The target was a DUF1488 domain-containing protein from Microvirga.

Target sequence: MEATDLQIRLAHLAPGETLLLPVAKIEQAFHFYTAPEERRSAAVRLAELYQCSLTVCGPGGSQILFTRHEQLSPTNFA

Starting antibody Fv, numbered sequentially along each chain: VH: EVKLVESGGGLGQPGGSLRLSCATSGFTFSDYFMNWARQPPGKALEWLGFIGDKDFDYTTEYSASVKGRFTISRDNSQGILYLQMNTLRAEDSATYYCARISQIALDYWGQGTSVTVSS VL: DVLMTQTPLSLPVSLGDQASISCRFSQSLLDEDLSLFIEWYLQKSGQSPKLLIYKASKRFSGVPDRFSGSGSGTDFTLKISRVEAEDLGVYYCFQAFGSSYTFGGGTKLEIK

Here is the predicted structure of the unmutated complex.
Amino acid sequence: MEATDLQIRLAHLAPGETLLLPVAKIEQAFHFYTAPEERRSAAVRLAELYQCSLTVCGPGGSQILFTRHEQLSPTNFA
Amino acid sequence: EVKLVESGGGLGQPGGSLRLSCATSGFTFSDYFMNWARQPPGKALEWLGFIGDKDFDYTTEYSASVKGRFTISRDNSQGILYLQMNTLRAEDSATYYCARISQIALDYWGQGTSVTVSS
Amino acid sequence: DVLMTQTPLSLPVSLGDQASISCRFSQSLLDEDLSLFIEWYLQKSGQSPKLLIYKASKRFSGVPDRFSGSGSGTDFTLKISRVEAEDLGVYYCFQAFGSSYTFGGGTKLEIK
Repeated sequence: MEATDLQIRLAHLAPGETLLLPVAKIEQAFHFYTAPEERRSAAVRLAELYQCSLTVCGPGGSQILFTRHEQLSPTNFA
Repeated sequence: EVKLVESGGGLGQPGGSLRLSCATSGFTFSDYFMNWARQPPGKALEWLGFIGDKDFDYTTEYSASVKGRFTISRDNSQGILYLQMNTLRAEDSATYYCARISQIALDYWGQGTSVTVSS
Repeated sequence: DVLMTQTPLSLPVSLGDQASISCRFSQSLLDEDLSLFIEWYLQKSGQSPKLLIYKASKRFSGVPDRFSGSGSGTDFTLKISRVEAEDLGVYYCFQAFGSSYTFGGGTKLEIK
């Protein structure tokens, strides 16, 4: 998986929707960074750019869940 | 309309095999994890396993109760989910359900198919 | 591993009552907030289970707002503000975290 493919996928999430991907494909998308910590950081920064959070889950921590943030009620800021 | 229909249930022999099918329609099958669960008569639901979507290269995970005996597979061209049940035991007697996984939830379920393993 | 306790096993009610069902996880998994992975299902007599609540508190499409889910960490609750006849059946909590997914033991909501 390319990092640009991940960007497109994240951009299509509606507020509150999730995208589940294998850690291995996220590591592949950011293989340009040699350190696993850097690859994880790059994935987190990309998620934040698209208003998503990132959660590690699944067997042996093998899954990454991206969650698009919920929108607040528009009347709450008056 | 999302539809899931299980079939292939019936009478099995201890140590024997059965293959269940789950025919799907109304969604892009390869984009979803699929799940098997079962319910023995008068008892609670039991999770059996899932098979991943295209992103996960259709990898599988199983509960400890069936790992090594049951195999989940999928035919993405026909939209059919399978459960191969080997080395059957009396405690495998149950109604078997397939379900779609979306947003990490079992959002649509089939009607179930009954399996009875003679003692 | 994960010890999941759903209570009560049987919940007799009158129509119009508030009902509350609990799902709790073992102390050995307390370092994680499971909210994203907690779901509630209703199985009416002779039917397949149906999704009610996902991510601990989000109602699935078509679920009436008398159903609400809450909780965090290891303690989760399903509430029904006014029980109707169509709400009778067996409720299951479910967790989709970690290597093994698990249903709770079920709570039978029935007329007393």

Every structure and effect on binding described here was predicted by computation, and none was measured.

The first trial made the edits VH F56L and D57I. VH F56 had rested against target L20, L21, P22 and Q63, while VH D57 only grazed target K25. The variant scored far below the starting design and could not be placed reliably on the target. Leucine may have been a poor substitute for a broad ring on that largely nonpolar patch, although the lost negative charge could also have mattered.

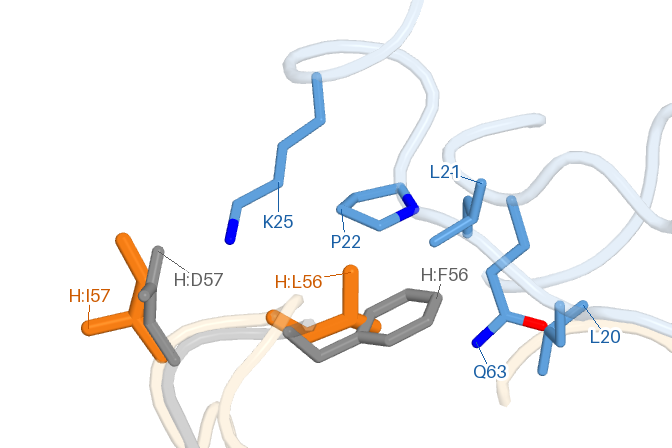
VH F56L and D57I laid onto the earlier pose near target L20, L21, P22, K25 and Q63, with old side chains gray, new ones orange and target residues blue. The close-ups each come from a single predicted structure, whose polar contacts are dashed; only those that persist from model to model count as bonds in the text.

Trial 2 paired VL K58N with S99Y. The lysine had formed a salt bridge with target E70, and the serine had brushed target P59. This pair ranked far lower than the start. No dependable pose emerged, so the cause was uncertain: tyrosine might have crowded the target loop around P59, but its effect could not be separated from removal of the salt bridge.

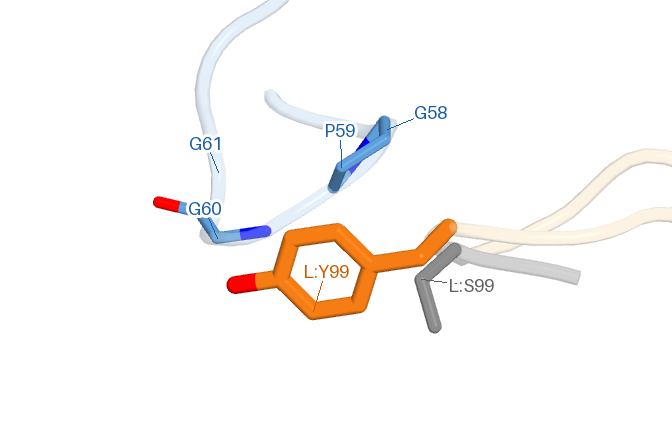
VL S99Y laid onto the earlier pose beside target G58, P59, G60 and G61.

Trial 3 introduced VL G98Y and S99D. Both old residues had lightly touched target P59, and the glycine also skimmed target G58. The calculation favored the variant, which became the running best. VL D99 lay against target P59 and hydrogen-bonded to the backbone of G60, whereas VL Y98 found no lasting contact. A carboxylate suits the exposed backbone NH groups of a loop, which offered a plausible explanation, though neither edit was tested alone.

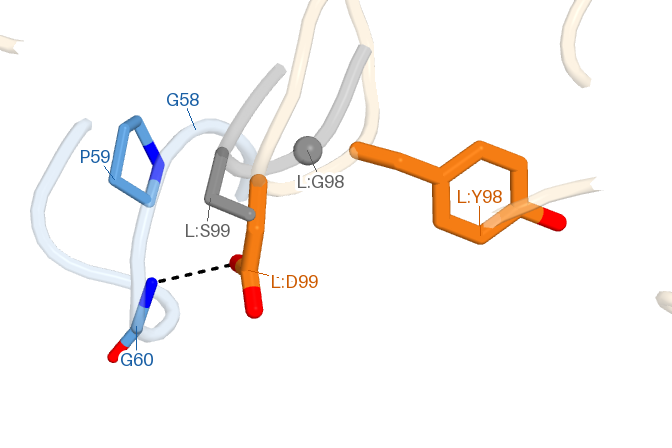
VL G98Y and S99D beside target G58, P59 and G60.

In trial 4, VH A105S accompanied VL F97L. The alanine had no stable contact, while the phenylalanine leaned on target C57 and shared a backbone-to-backbone hydrogen bond with G58. The result scored below the running best. VL L97 kept both interactions, but VH Q103 lost a hydrogen bond to target T18, suggesting an indirect cost through a shift in CDR-H3.

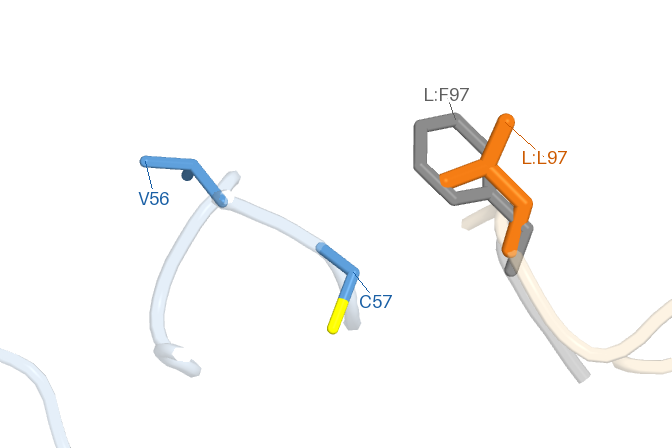
VL F97L next to target V56 and C57.

Trial 5 combined VH F56I and VL F97T, replacing the ring on the target's L20 to P22 patch and the ring on target C57. The calculation strongly disfavored the combination, and no trustworthy complex was obtained. As in the first trial, an aliphatic residue at VH 56 may have covered the patch poorly, with the threonine's share unknown.

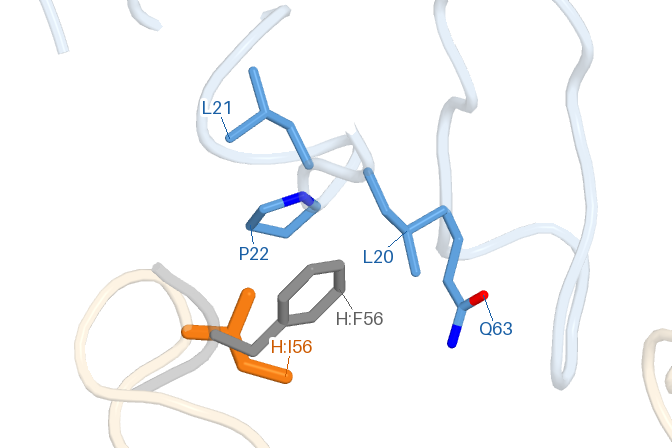
VH F56I laid onto the earlier pose near target L20, L21, P22 and Q63.

Trial 6 tested VH F33Y and Q103D. The phenylalanine had touched target L20; the glutamine had lain along target E17 and T18, hydrogen-bonding to the latter's side chain and backbone. The variant ranked far lower than the running best. Its placement was too uncertain to read contacts from, but aspartate is shorter than glutamine and lacks its hydrogen-bond donor, so it plausibly fitted this strand badly, especially near the acidic target E17.

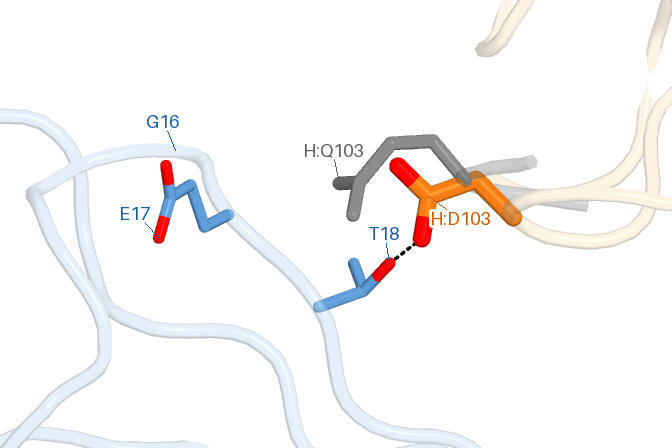
VH Q103D with target G16, E17 and T18.

Trial 7 made VH I104L, at a residue contacting target L65, and VL F97K, at the ring on target C57. It scored above the running best, and both edits were carried forward. VH L104 still met target L65. VL K97 gave up the C57 contact but kept the backbone bond to target G58, and VL K58 gained a hydrogen bond to the backbone of target G16. A ring at VL 97 was evidently dispensable here, perhaps because a backbone bond needs no particular side chain.

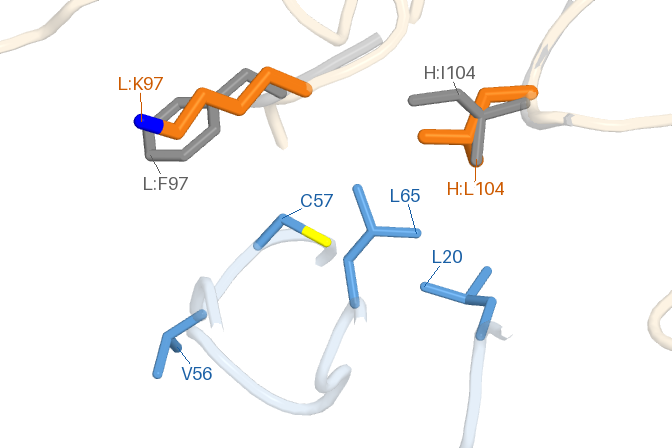
VL F97K and VH I104L among target L20, V56, C57 and L65.

Trial 8 brought together VH D55T and VL L36H, F37N and D99G. VH D55 had made a salt bridge to target R9, a contact with L21 and a backbone hydrogen bond to K25. VL L36 and F37 had covered target L65, the ring also reaching target T55 and C57, and VL D99 had held the target's P59 and G60. The set ranked far lower, with no convincing pose. Removing two interface charges and two hydrophobic side chains probably cost too much at once, and no single edit could be blamed.

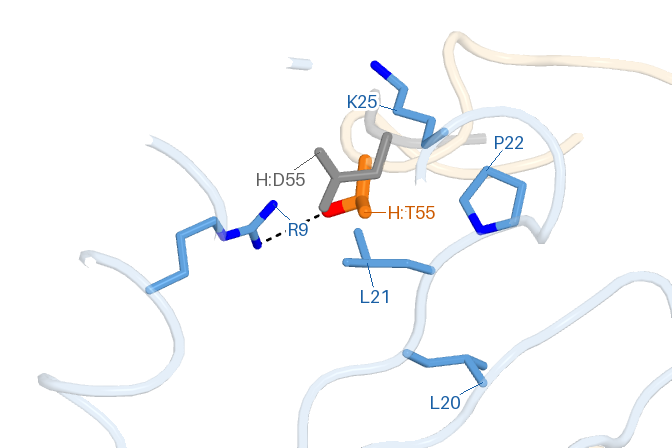
VH D55T near target R9, L20, L21, P22 and K25.

Trial 9 joined VH F50S, at a residue just within reach of target Q63, to another attempt at VH F56I on the nonpolar patch. The variant scored far below the running best. Of the ring's partners, VH I56 retained only target P22. Elsewhere, VL L36 came off target L65 and VL K58 lost its bond to target G16. This supported the inference that VH 56 needed a wide aromatic face, although VH F50S may have contributed.

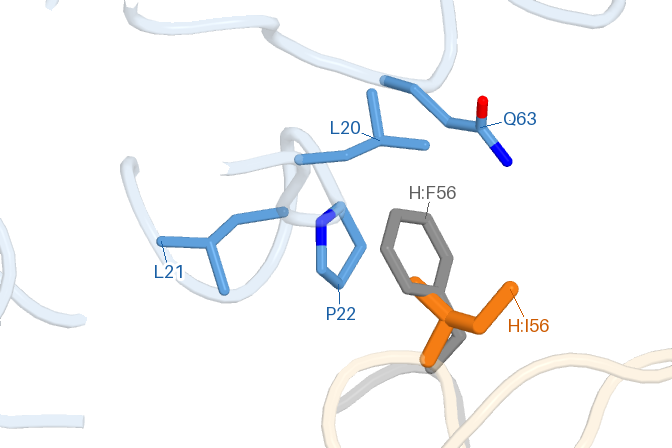
VH F56I with target L20, L21, P22 and Q63.

Trial 10 made VH D55E, lengthening the partner of target R9, and VH I101E, where there was no persistent contact. The variant ranked about level with the running best and was not adopted. VH E55 formed salt bridges to both target R9 and K25, VH E101 stayed out of steady contact, and VH F33 left target L20. The extra bridge and the lost packing may have offset each other.

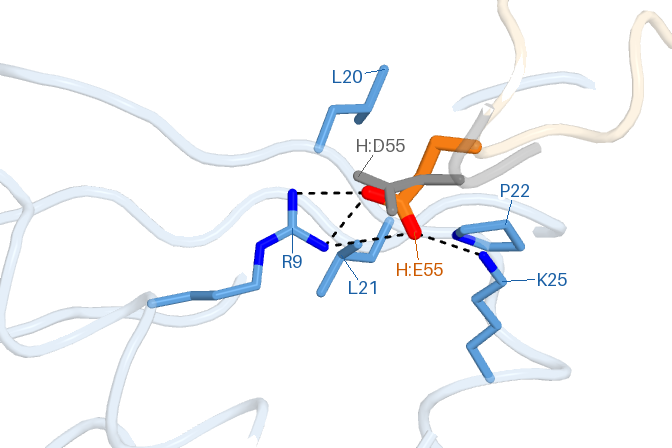
VH D55E near target R9, L21, P22 and K25.

The edits in trial 11 were VH A105R and VL A96T, at alanines that had no steady hold on the target. The pair was favored by the calculation and joined the running best. The arginine still made no stable contact, and the threonine merely grazed target C57 and G58. However, VH Q103 gained hydrogen bonds to the backbone of target L19 and L20, and VH L104 reached target L20, while VL K58 lost its bond to target G16. The benefit was probably indirect, through a better seating of CDR-H3.

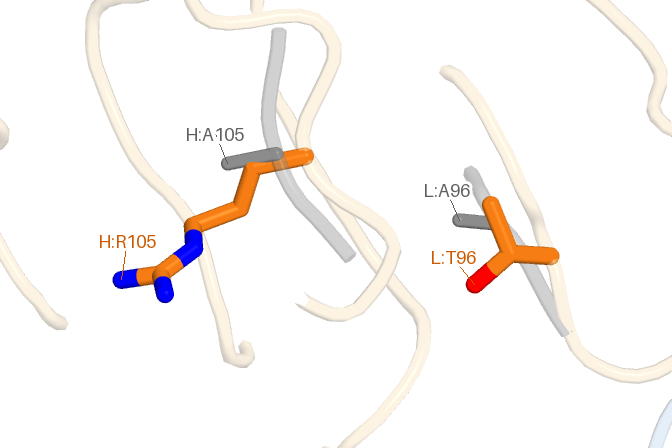
VL A96T and VH A105R, with no target residue close enough to draw.

Trial 12 tried VL D99E and Y101A. The aspartate had engaged target P59 and G60, and the tyrosine had brushed target Q63. This design ranked lower than the running best. VL E99 preserved the loop contacts, but VL A101 had no steady partner. VH Q103 picked up target E17 while losing its packing and a hydrogen bond at T18, along with its bond to the L19 backbone. Removing the tyrosine may have taken support from CDR-H3.

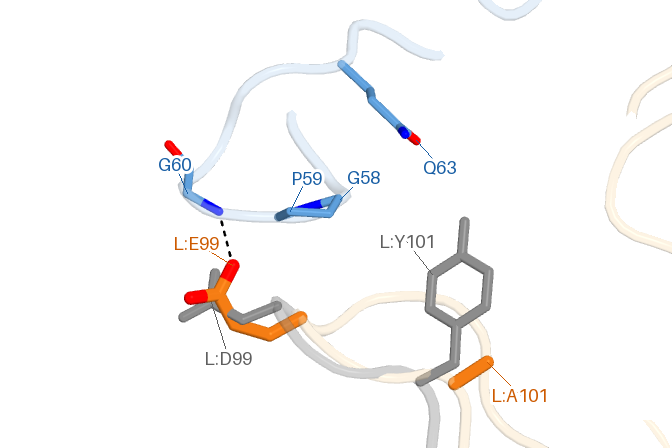
VL D99E and Y101A with target G58, P59, G60 and Q63.

Trial 13 repeated VH D55E and I101E alongside VL L30D and K58N. VH D55 had bridged to target R9 and VL K58 to target E70; the other two had no regular contact. The variant scored above the running best and replaced it. VH E55 bridged target R9 and K25 and lay against L21, P22 and K25, while VL N58 scarcely reached target E70 and VH F33 again left target L20. Glutamate's reach may have helped, but the VH pair had made little difference in trial 10, so the VL edits or those inherited from trial 11 probably mattered too.

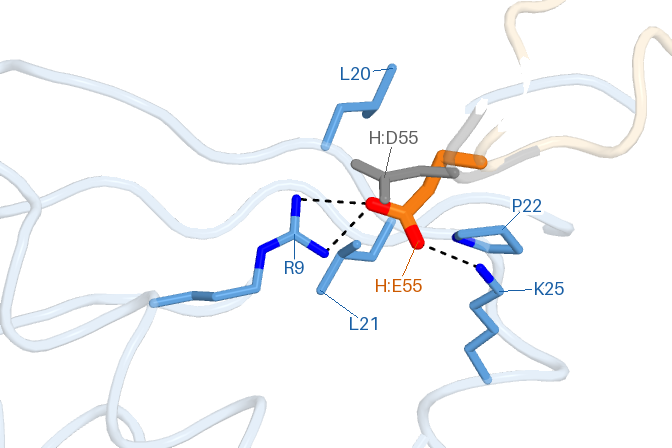
VH D55E among target R9, L20, L21, P22 and K25.

Trial 14 applied VH E55Y to the residue bridging target R9 and K25, and VL D31N to one without a steady contact. The variant was strongly disfavored by the calculation. The tyrosine only skimmed target R9, P22 and K25. VH Q103 also lost its bond to target T18, and VL K97 lost a contact it had regained with target C57. The likeliest cause was that a neutral ring could not replace a carboxylate between two basic residues.

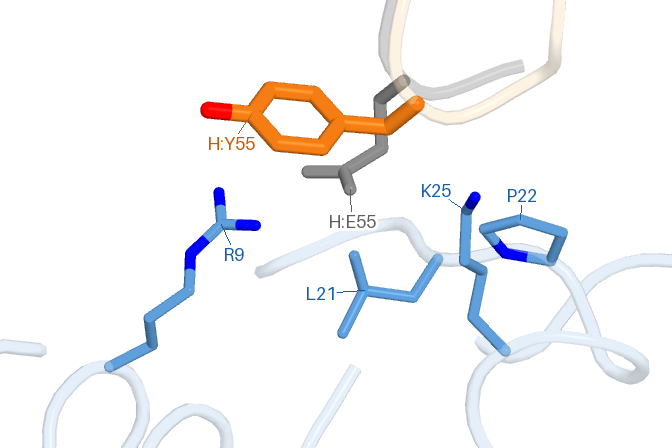
VH E55Y near target R9, L21, P22 and K25.

Trial 15 made VH F56V and Q103T, shortening the residue on the nonpolar patch and the one hydrogen-bonded to target T18, L19 and L20. It scored far below the running best. VH V56 held only target P22, and VH T103 made just glancing contact with target T18, L20 and L65. Both side chains seemed too short for their sites, though their separate costs were unknown.

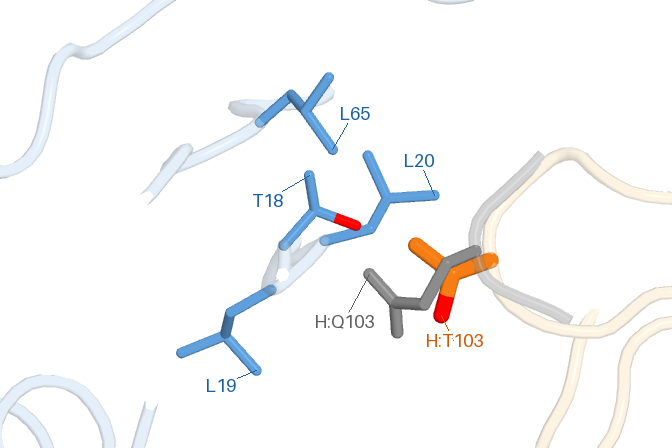
VH Q103T with target T18, L19, L20 and L65.

The overall best was the design from trial 13, which ranked far higher than the start and had a confidently predicted interface. It carried VH D55E, I101E, I104L and A105R, with VL L30D, K58N, A96T, F97K, G98Y and S99D.

Final sequence: VH: EVKLVESGGGLGQPGGSLRLSCATSGFTFSDYFMNWARQPPGKALEWLGFIGDKEFDYTTEYSASVKGRFTISRDNSQGILYLQMNTLRAEDSATYYCARESQLRLDYWGQGTSVTVSS VL: DVLMTQTPLSLPVSLGDQASISCRFSQSLDDEDLSLFIEWYLQKSGQSPKLLIYKASNRFSGVPDRFSGSGSGTDFTLKISRVEAEDLGVYYCFQTKYDSYTFGGGTKLEIK

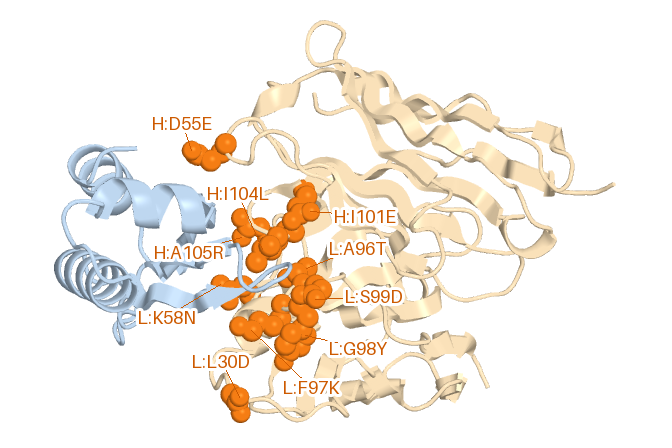
The whole final complex, with the target pale blue, the binder pale orange and side chains that differ from the start as orange spheres.

Against this target, the predictions favored an acid at VH 55 facing target R9 and K25, phenylalanine at VH 56 across target L20 to P22, and glutamine at VH 103 to hydrogen-bond along target T18 to L20. The higher-ranked designs kept hydrophobic side chains at VH 104, VL 36 and VL 37 around target L65. They held the target's G58 to G60 loop through the backbone of VL 97 and an aspartate at VL 99, while the ring at VL 97 and the lysine at VL 58 were replaceable.

Because edits always came in groups, the warnings were inferences. The calculation disfavored designs with a smaller aliphatic residue at VH 56, a neutral one at VH 55 or a shorter one at VH 103, as well as those in which edits elsewhere loosened the hydrogen bonds between VH Q103 and the target strand.